Client: The target is a putative pre-16S rRNA nuclease from an Actinomycetota bacterium, possibly just one domain of it. The site mixes strand backbone, greasy side chains and charged groups. How does a nanobody cover the greasy parts while satisfying the polar ones?

The target sequence is: MTTGLALVRKIALDIGSKRIGIAITDETNTLARPLTTIERSNVKTEAKMLTRIIKENEVDIIVAGMPVDLKGAKGVAAQNIEEYLEKLDKLTDTPIIRYDERFTTKIAEDFLRASGLKKGKRKKIIDEAAATIILQNYLEHAKKNQA

The starting nanobody is: QVQLVESGGGPVEAGGSLRLSCAASGRDLSRYNIAWFRQAPGKEREFLSVLIKNGNVISIADSVKGRFTMSRDPAKITVYLQMNGLKPEDTAVYYCAAHSSHVIWFDGDASDYDDWGQGTQVTVSS

Consultant: Every structure and outcome here is a computed prediction, with no laboratory measurement behind it. Numbering runs sequentially along each chain, without an antibody scheme. The binder's CDR3 loop pairs with the target's strand from Ile96 to Arg98, and CDR2 sits alongside.

Client: In the binder's CDR3, Asp112 forms a salt bridge with the target's Arg98. Could aspartate 112 to phenylalanine give a tighter hold?

Consultant: No, the predicted hold is far looser. The variant has no reliable placement on the target, probably because an aromatic ring cannot replace the charge pairing.

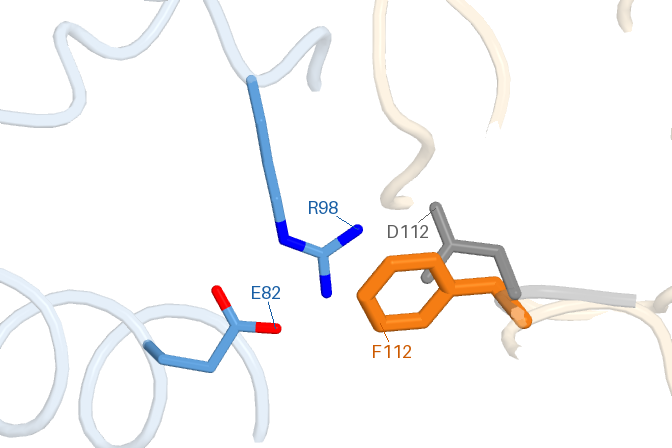
Aspartate 112 to phenylalanine near the target's Glu82 and Arg98, with the old side chain gray, the new one orange and target residues blue. Only one of the repeated predictions is pictured each time, with dashes for its possible hydrogen bonds; the description keeps to bonds found in a majority of the models.

Client: The binder's Ile104 makes backbone hydrogen bonds with the target's Ile96 and Arg98 and rests against Ile97. After isoleucine 104 to valine, how well does it bind?

Consultant: Better, by prediction, and this becomes the running best. The backbone bonds stay while the Ile97 contact goes. Valine also favors strand geometry, and its smaller size may let the strands settle together.

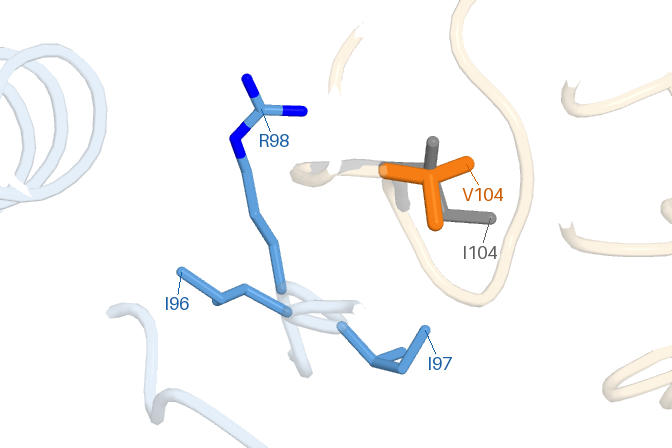
Isoleucine 104 to valine beside the target's Ile96, Ile97 and Arg98.

Client: The binder's His102 hydrogen-bonds to the target's Asp89 and the backbones of Asp89, Thr92 and Ile96, and touches Asp93. How does binding shift, if at all, with histidine 102 to asparagine?

Consultant: Predicted binding shifts upward, so Asn102 joins the running best. The contacts are unchanged and don't explain the gain, though a compact amide may fit this polar spot more comfortably than a ring.

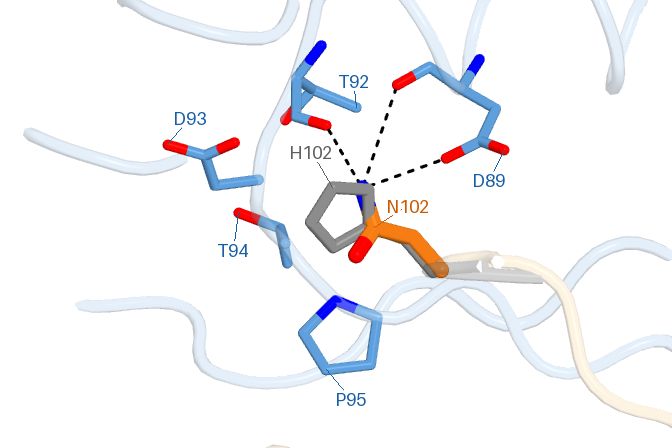
Histidine 102 to asparagine among the target's Asp89, Thr92 and Asp93.

Client: Ser59, in the binder's CDR2, only grazes the target's Asn145. Is serine 59 to leucine a gain, loss or wash?

Consultant: A large predicted loss. Leucine does lie against Asn145, but a greasy group offers a polar amide little, and its bulk may disturb CDR2.

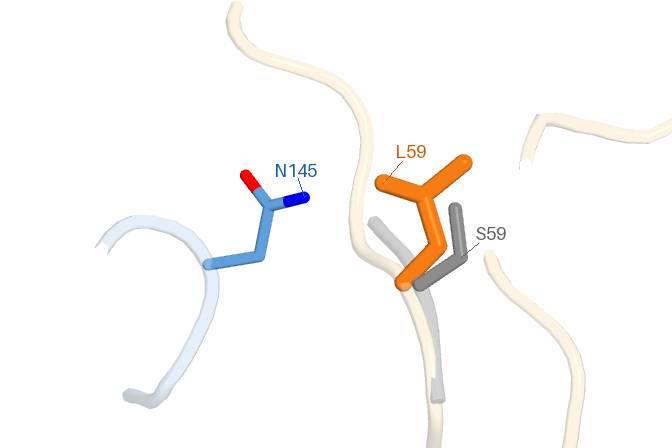
Serine 59 to leucine next to the target's Asn145.

Client: The binder's Val104 pairs through its backbone with the target's Ile96 and Arg98. Could valine 104 to isoleucine tighten the hold?

Consultant: No, the modelled hold is looser. The pairing survives, but a salt bridge between the binder's Asp109 and the target's Lys74 disappears. The extra carbon may nudge the loop, consistent with the earlier comparison.

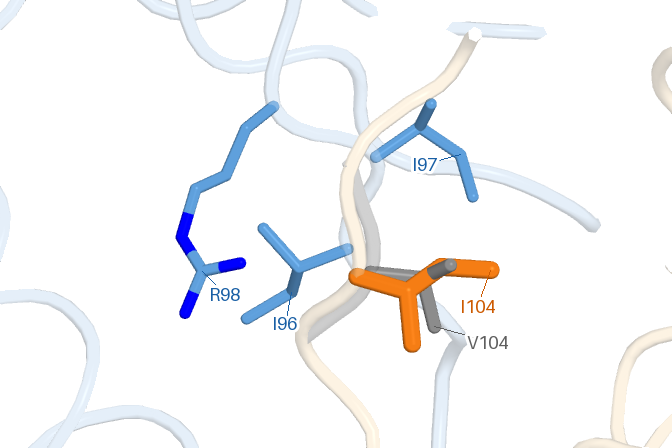
Valine 104 to isoleucine along the target's Ile96, Ile97 and Arg98.

Client: And after valine 104 to aspartate, at that same strand-pairing position, how well does it bind?

Consultant: Far less well, the prediction says, and no dependable arrangement of the complex emerges. Aspartate is a poor strand former, and burying its charge near the target's Ile97 would probably be costly.

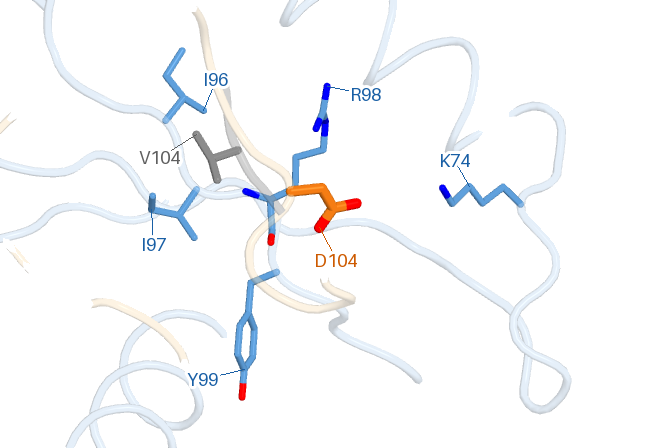
Valine 104 to aspartate, overlaid on the earlier design's pose, near the target's Ile96, Ile97 and Arg98.

Client: Ile34, in the binder's CDR1, has no lasting contact with the target. Does binding shift with isoleucine 34 to methionine?

Consultant: Predicted binding stays about level, so the running best stands. Methionine also stays clear of the target, and the nanobody seems to accept either hydrophobic residue.

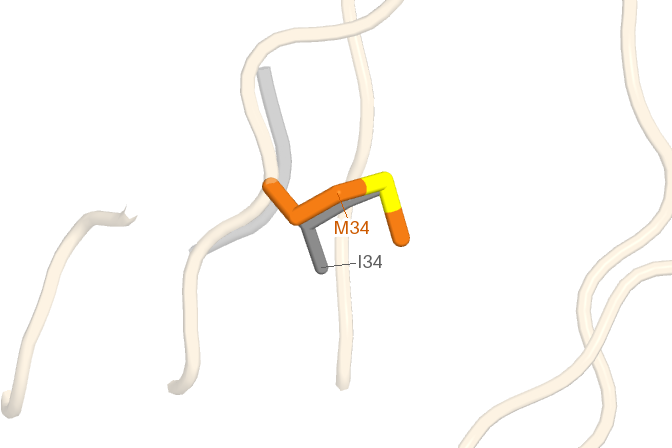
Isoleucine 34 to methionine, with no target residue near enough to draw.

Client: The binder's Ile58, in CDR2, leans on the target's Ile97. Is isoleucine 58 to leucine a gain, loss or wash?

Consultant: A predicted wash, and it isn't kept. Leucine retains Ile97 and reaches the target's Tyr138, but the binder's Ile52 loses the target's Ile61 and Ile97. Those changes plausibly cancel.

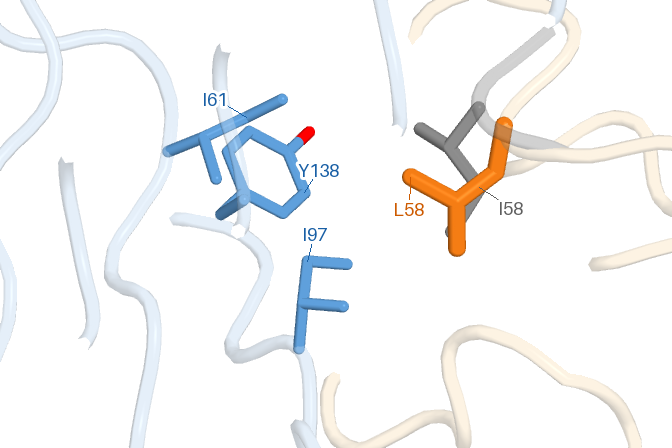
Isoleucine 58 to leucine among the target's Ile61, Ile97 and Tyr138.

Client: The binder's Val103 nestles against the target's Leu85, Asp89, Ile96 and Arg98, while its Asp107 brushes the target's His141. Could valine 103 to serine, with aspartate 107 to asparagine, tighten the hold?

Consultant: No, the computed hold stays similar, and neither is carried forward. Ser103 keeps Ile96 and hydrogen-bonds to Arg98 through both backbone and side chain, while Asn107 still just brushes His141. The binder's Ser101 loses its bond to Asp89. Polar bonding may offset lost packing, but this step cannot separate the substitutions.

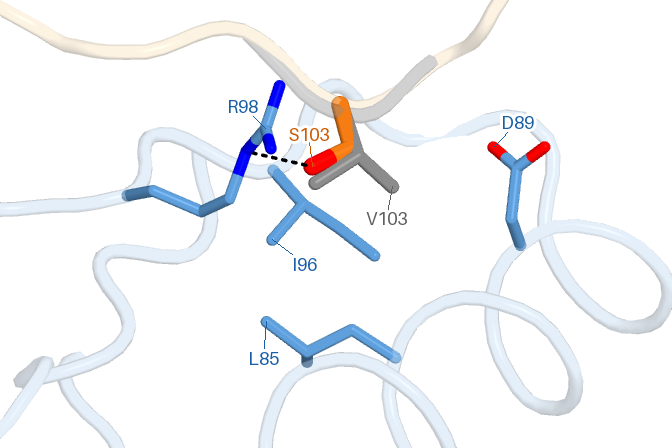
Valine 103 to serine amid the target's Leu85, Asp89, Ile96 and Arg98.

Client: After valine 104 to phenylalanine, where the binder's backbone pairs with the target's Ile96 and Arg98, how well does it bind?

Consultant: Much less well, in the prediction. The pairing persists and the ring meets the target's Ile97, but the binder's Ile52 loses that residue and its Asp109 loses the target's Lys74. The ring probably crowds its neighbors.

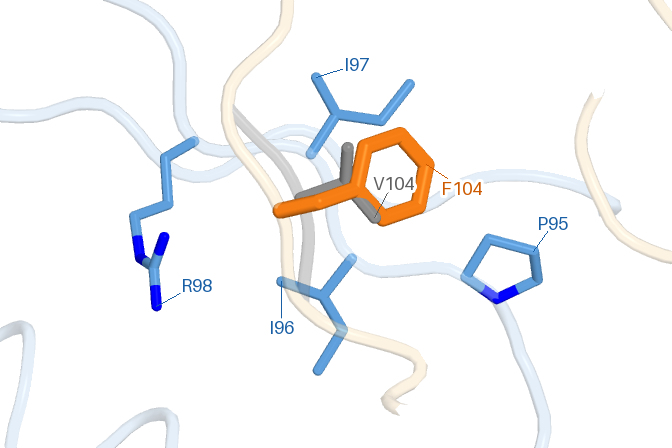
Valine 104 to phenylalanine beside the target's Pro95, Ile96, Ile97 and Arg98.

Client: The binder's Asn102 bonds to the target's Asp89, Thr92 and Ile96 and touches Asp93. How does binding shift with asparagine 102 to serine?

Consultant: Sharply downward, by prediction. Only the backbone link to Ile96 remains, and the binder's Ser101 also lets go of Asp89. Serine is probably too short to span the network that asparagine and histidine both reach.

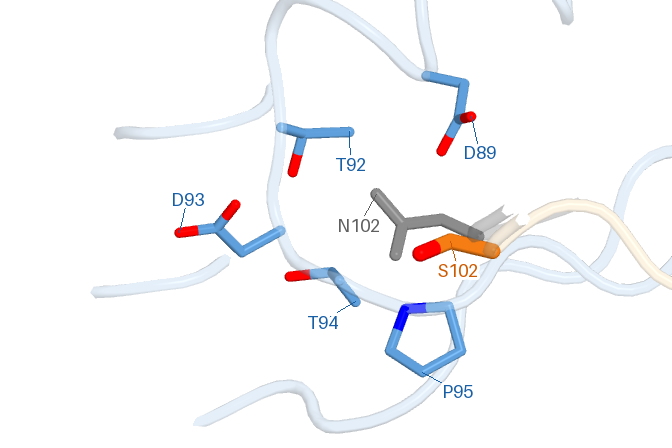
Asparagine 102 to serine near the target's Asp89, Thr92 and Asp93.

Client: The binder's Ser101 hydrogen-bonds to the target's Asp89, and its Asp112 pairs with the target's Arg98. Is serine 101 to arginine, plus aspartate 112 to tryptophan, a gain, loss or wash?

Consultant: A heavy predicted loss. Arg101 hardly reaches Asp89, Trp112 lies on Arg98 without balancing its charge, and the binder's Asp109 parts from the target's Lys74. Losing the Arg98 salt bridge is a likely cause, though either substitution could contribute.

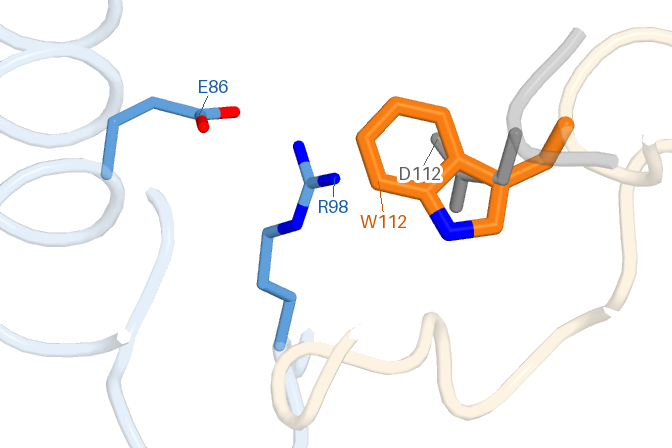
Aspartate 112 to tryptophan near the target's Glu86 and Arg98.

Client: Could valine 103 to asparagine tighten the hold, where the binder's valine touches the target's Leu85, Asp89, Ile96 and Arg98?

Consultant: No, the expected hold is looser. Asparagine keeps Ile96 and bonds to Arg98, but gives up Leu85 and Asp89 without the backbone bond that serine made. It may compensate less well for the lost packing.

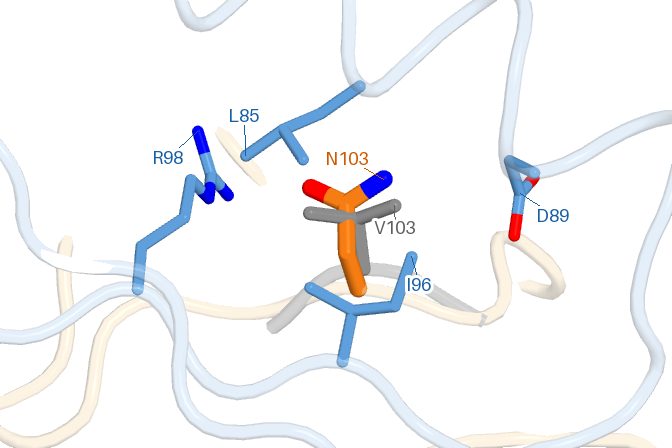
Valine 103 to asparagine amid the target's Leu85, Asp89, Ile96 and Arg98.

Client: After isoleucine 58 to aspartate, at the binder position resting on the target's Ile97, how well does it bind?

Consultant: Far less well, as modelled. Aspartate touches and hydrogen-bonds to the target's Tyr138 but abandons Ile97. That bond probably cannot pay for placing a charge on a greasy patch.

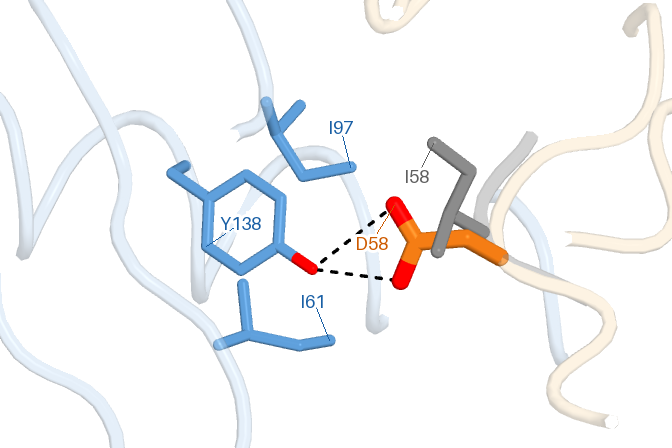
Isoleucine 58 to aspartate among the target's Ile61, Ile97 and Tyr138.

Client: The binder's Ile58 covers the target's Ile97, and its Asp112 bridges to the target's Arg98. How does binding shift with isoleucine 58 to threonine and aspartate 112 to glycine together?

Consultant: Predicted binding drops steeply. Thr58 leaves Ile97 and bonds through its backbone to the target's Asn145, while Gly112 makes no consistent contact. Hydrophobic cover and charge pairing vanish together, so the blame can't be divided.

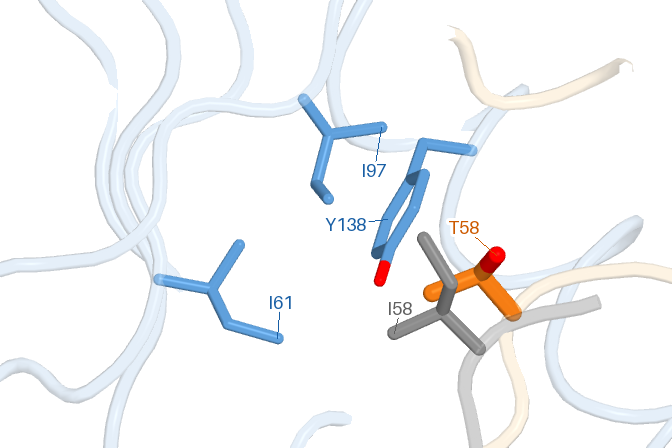
Isoleucine 58 to threonine near the target's Ile61, Ile97 and Tyr138.

Client: Is serine 101 to alanine, at the binder position bonding to the target's Asp89, a gain, loss or wash?

Consultant: A predicted loss. Alanine only skims Asp89, and the salt bridge from the binder's Asp109 to the target's Lys74 goes too. Without the hydroxyl, nothing seems to replace that hydrogen bond.

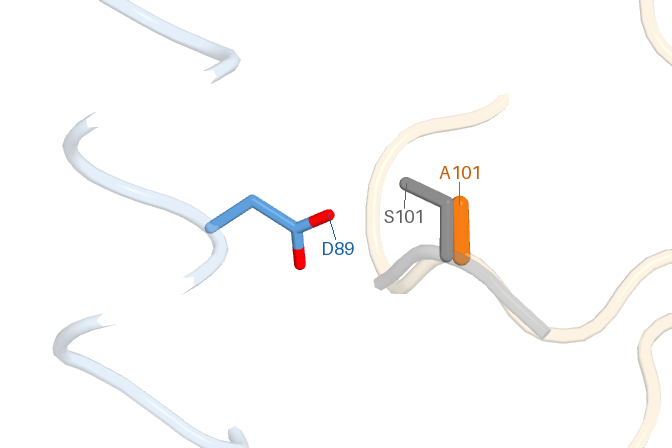
Serine 101 to alanine beside the target's Asp89.

Client: The binder's Ile34 sits away from the target, while its Asn102 bonds to the target's Asp89, Thr92 and Ile96. Could isoleucine 34 to methionine, with asparagine 102 to histidine, tighten the hold?

Consultant: No, the predicted hold loosens, although neither position changes its contacts. Methionine alone made little difference and asparagine previously outperformed histidine, so His102 is the likelier cause.

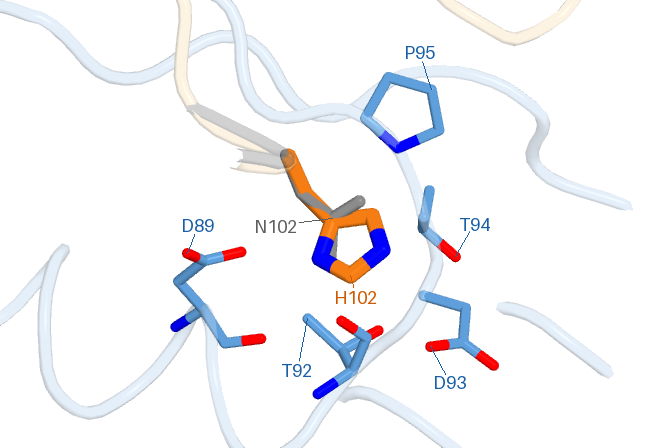
Asparagine 102 to histidine among the target's Asp89, Thr92 and Asp93.

Client: The binder's His99 has no persistent target contact, and its Val103 touches the target's Leu85, Asp89, Ile96 and Arg98. After histidine 99 to serine and valine 103 to serine, how well does it bind?

Consultant: Better, by prediction, and both enter the running best. Ser99 stays off the target, while Ser103 keeps Ile96 and bonds to Arg98 through backbone and side chain. The binder's Asn102 gains a bond to the backbone of the target's Thr94, and its Ser101 releases Asp89. The loop may be settling differently, but neither serine appears alone, so the credit belongs to the pair.

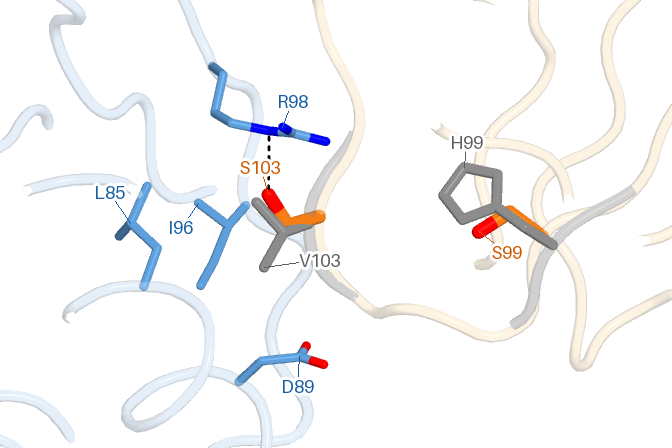
Valine 103 to serine and histidine 99 to serine, with the target's Leu85, Asp89, Ile96 and Arg98.

Client: Which design is best overall?

Consultant: That one, carrying Ser99, Asn102, Ser103 and Val104. It is predicted to bind far better than the start, with a confidently modelled interface.

Its sequence is: QVQLVESGGGPVEAGGSLRLSCAASGRDLSRYNIAWFRQAPGKEREFLSVLIKNGNVISIADSVKGRFTMSRDPAKITVYLQMNGLKPEDTAVYYCAASSSNSVWFDGDASDYDDWGQGTQVTVSS

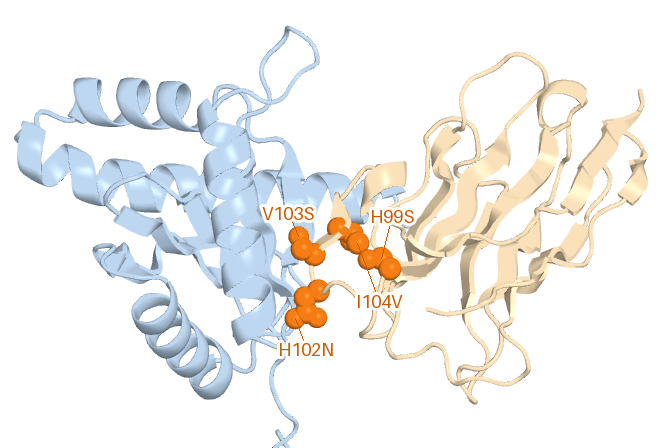
The final complex, with the target pale blue, the binder pale orange and side chains that differ from the start as orange spheres.

Client: So what does this target want from a binder?

Consultant: The predictions favor a CDR3 whose backbone pairs with the target's Ile96 and Arg98. They prefer compact, nonpolar valine at binder position 104, and asparagine at 102 to reach the target's Asp89 and neighboring loop backbone. Serine at 103, bonding to Arg98, is favored alongside serine at 99, and aspartate at 112 supplies that arginine's countercharge.

Around this core, the binder's Ile52 and an aliphatic residue at 58 cover the target's Ile97. The binder's Trp105 lies on the target's Met66, Val68, Lys74 and Arg98, and its Phe106 on Ile97, Tyr99, Tyr138, His141 and Ala142, though neither aromatic is varied here. Framework residues Ile60 and Lys65 meet the target around Asn145.

The predictions argue against bulk at binder position 104, aspartate at 104 or 58, leucine at 59, alanine at 101, serine at 102, asparagine at 103, and removing the negative charge at 112.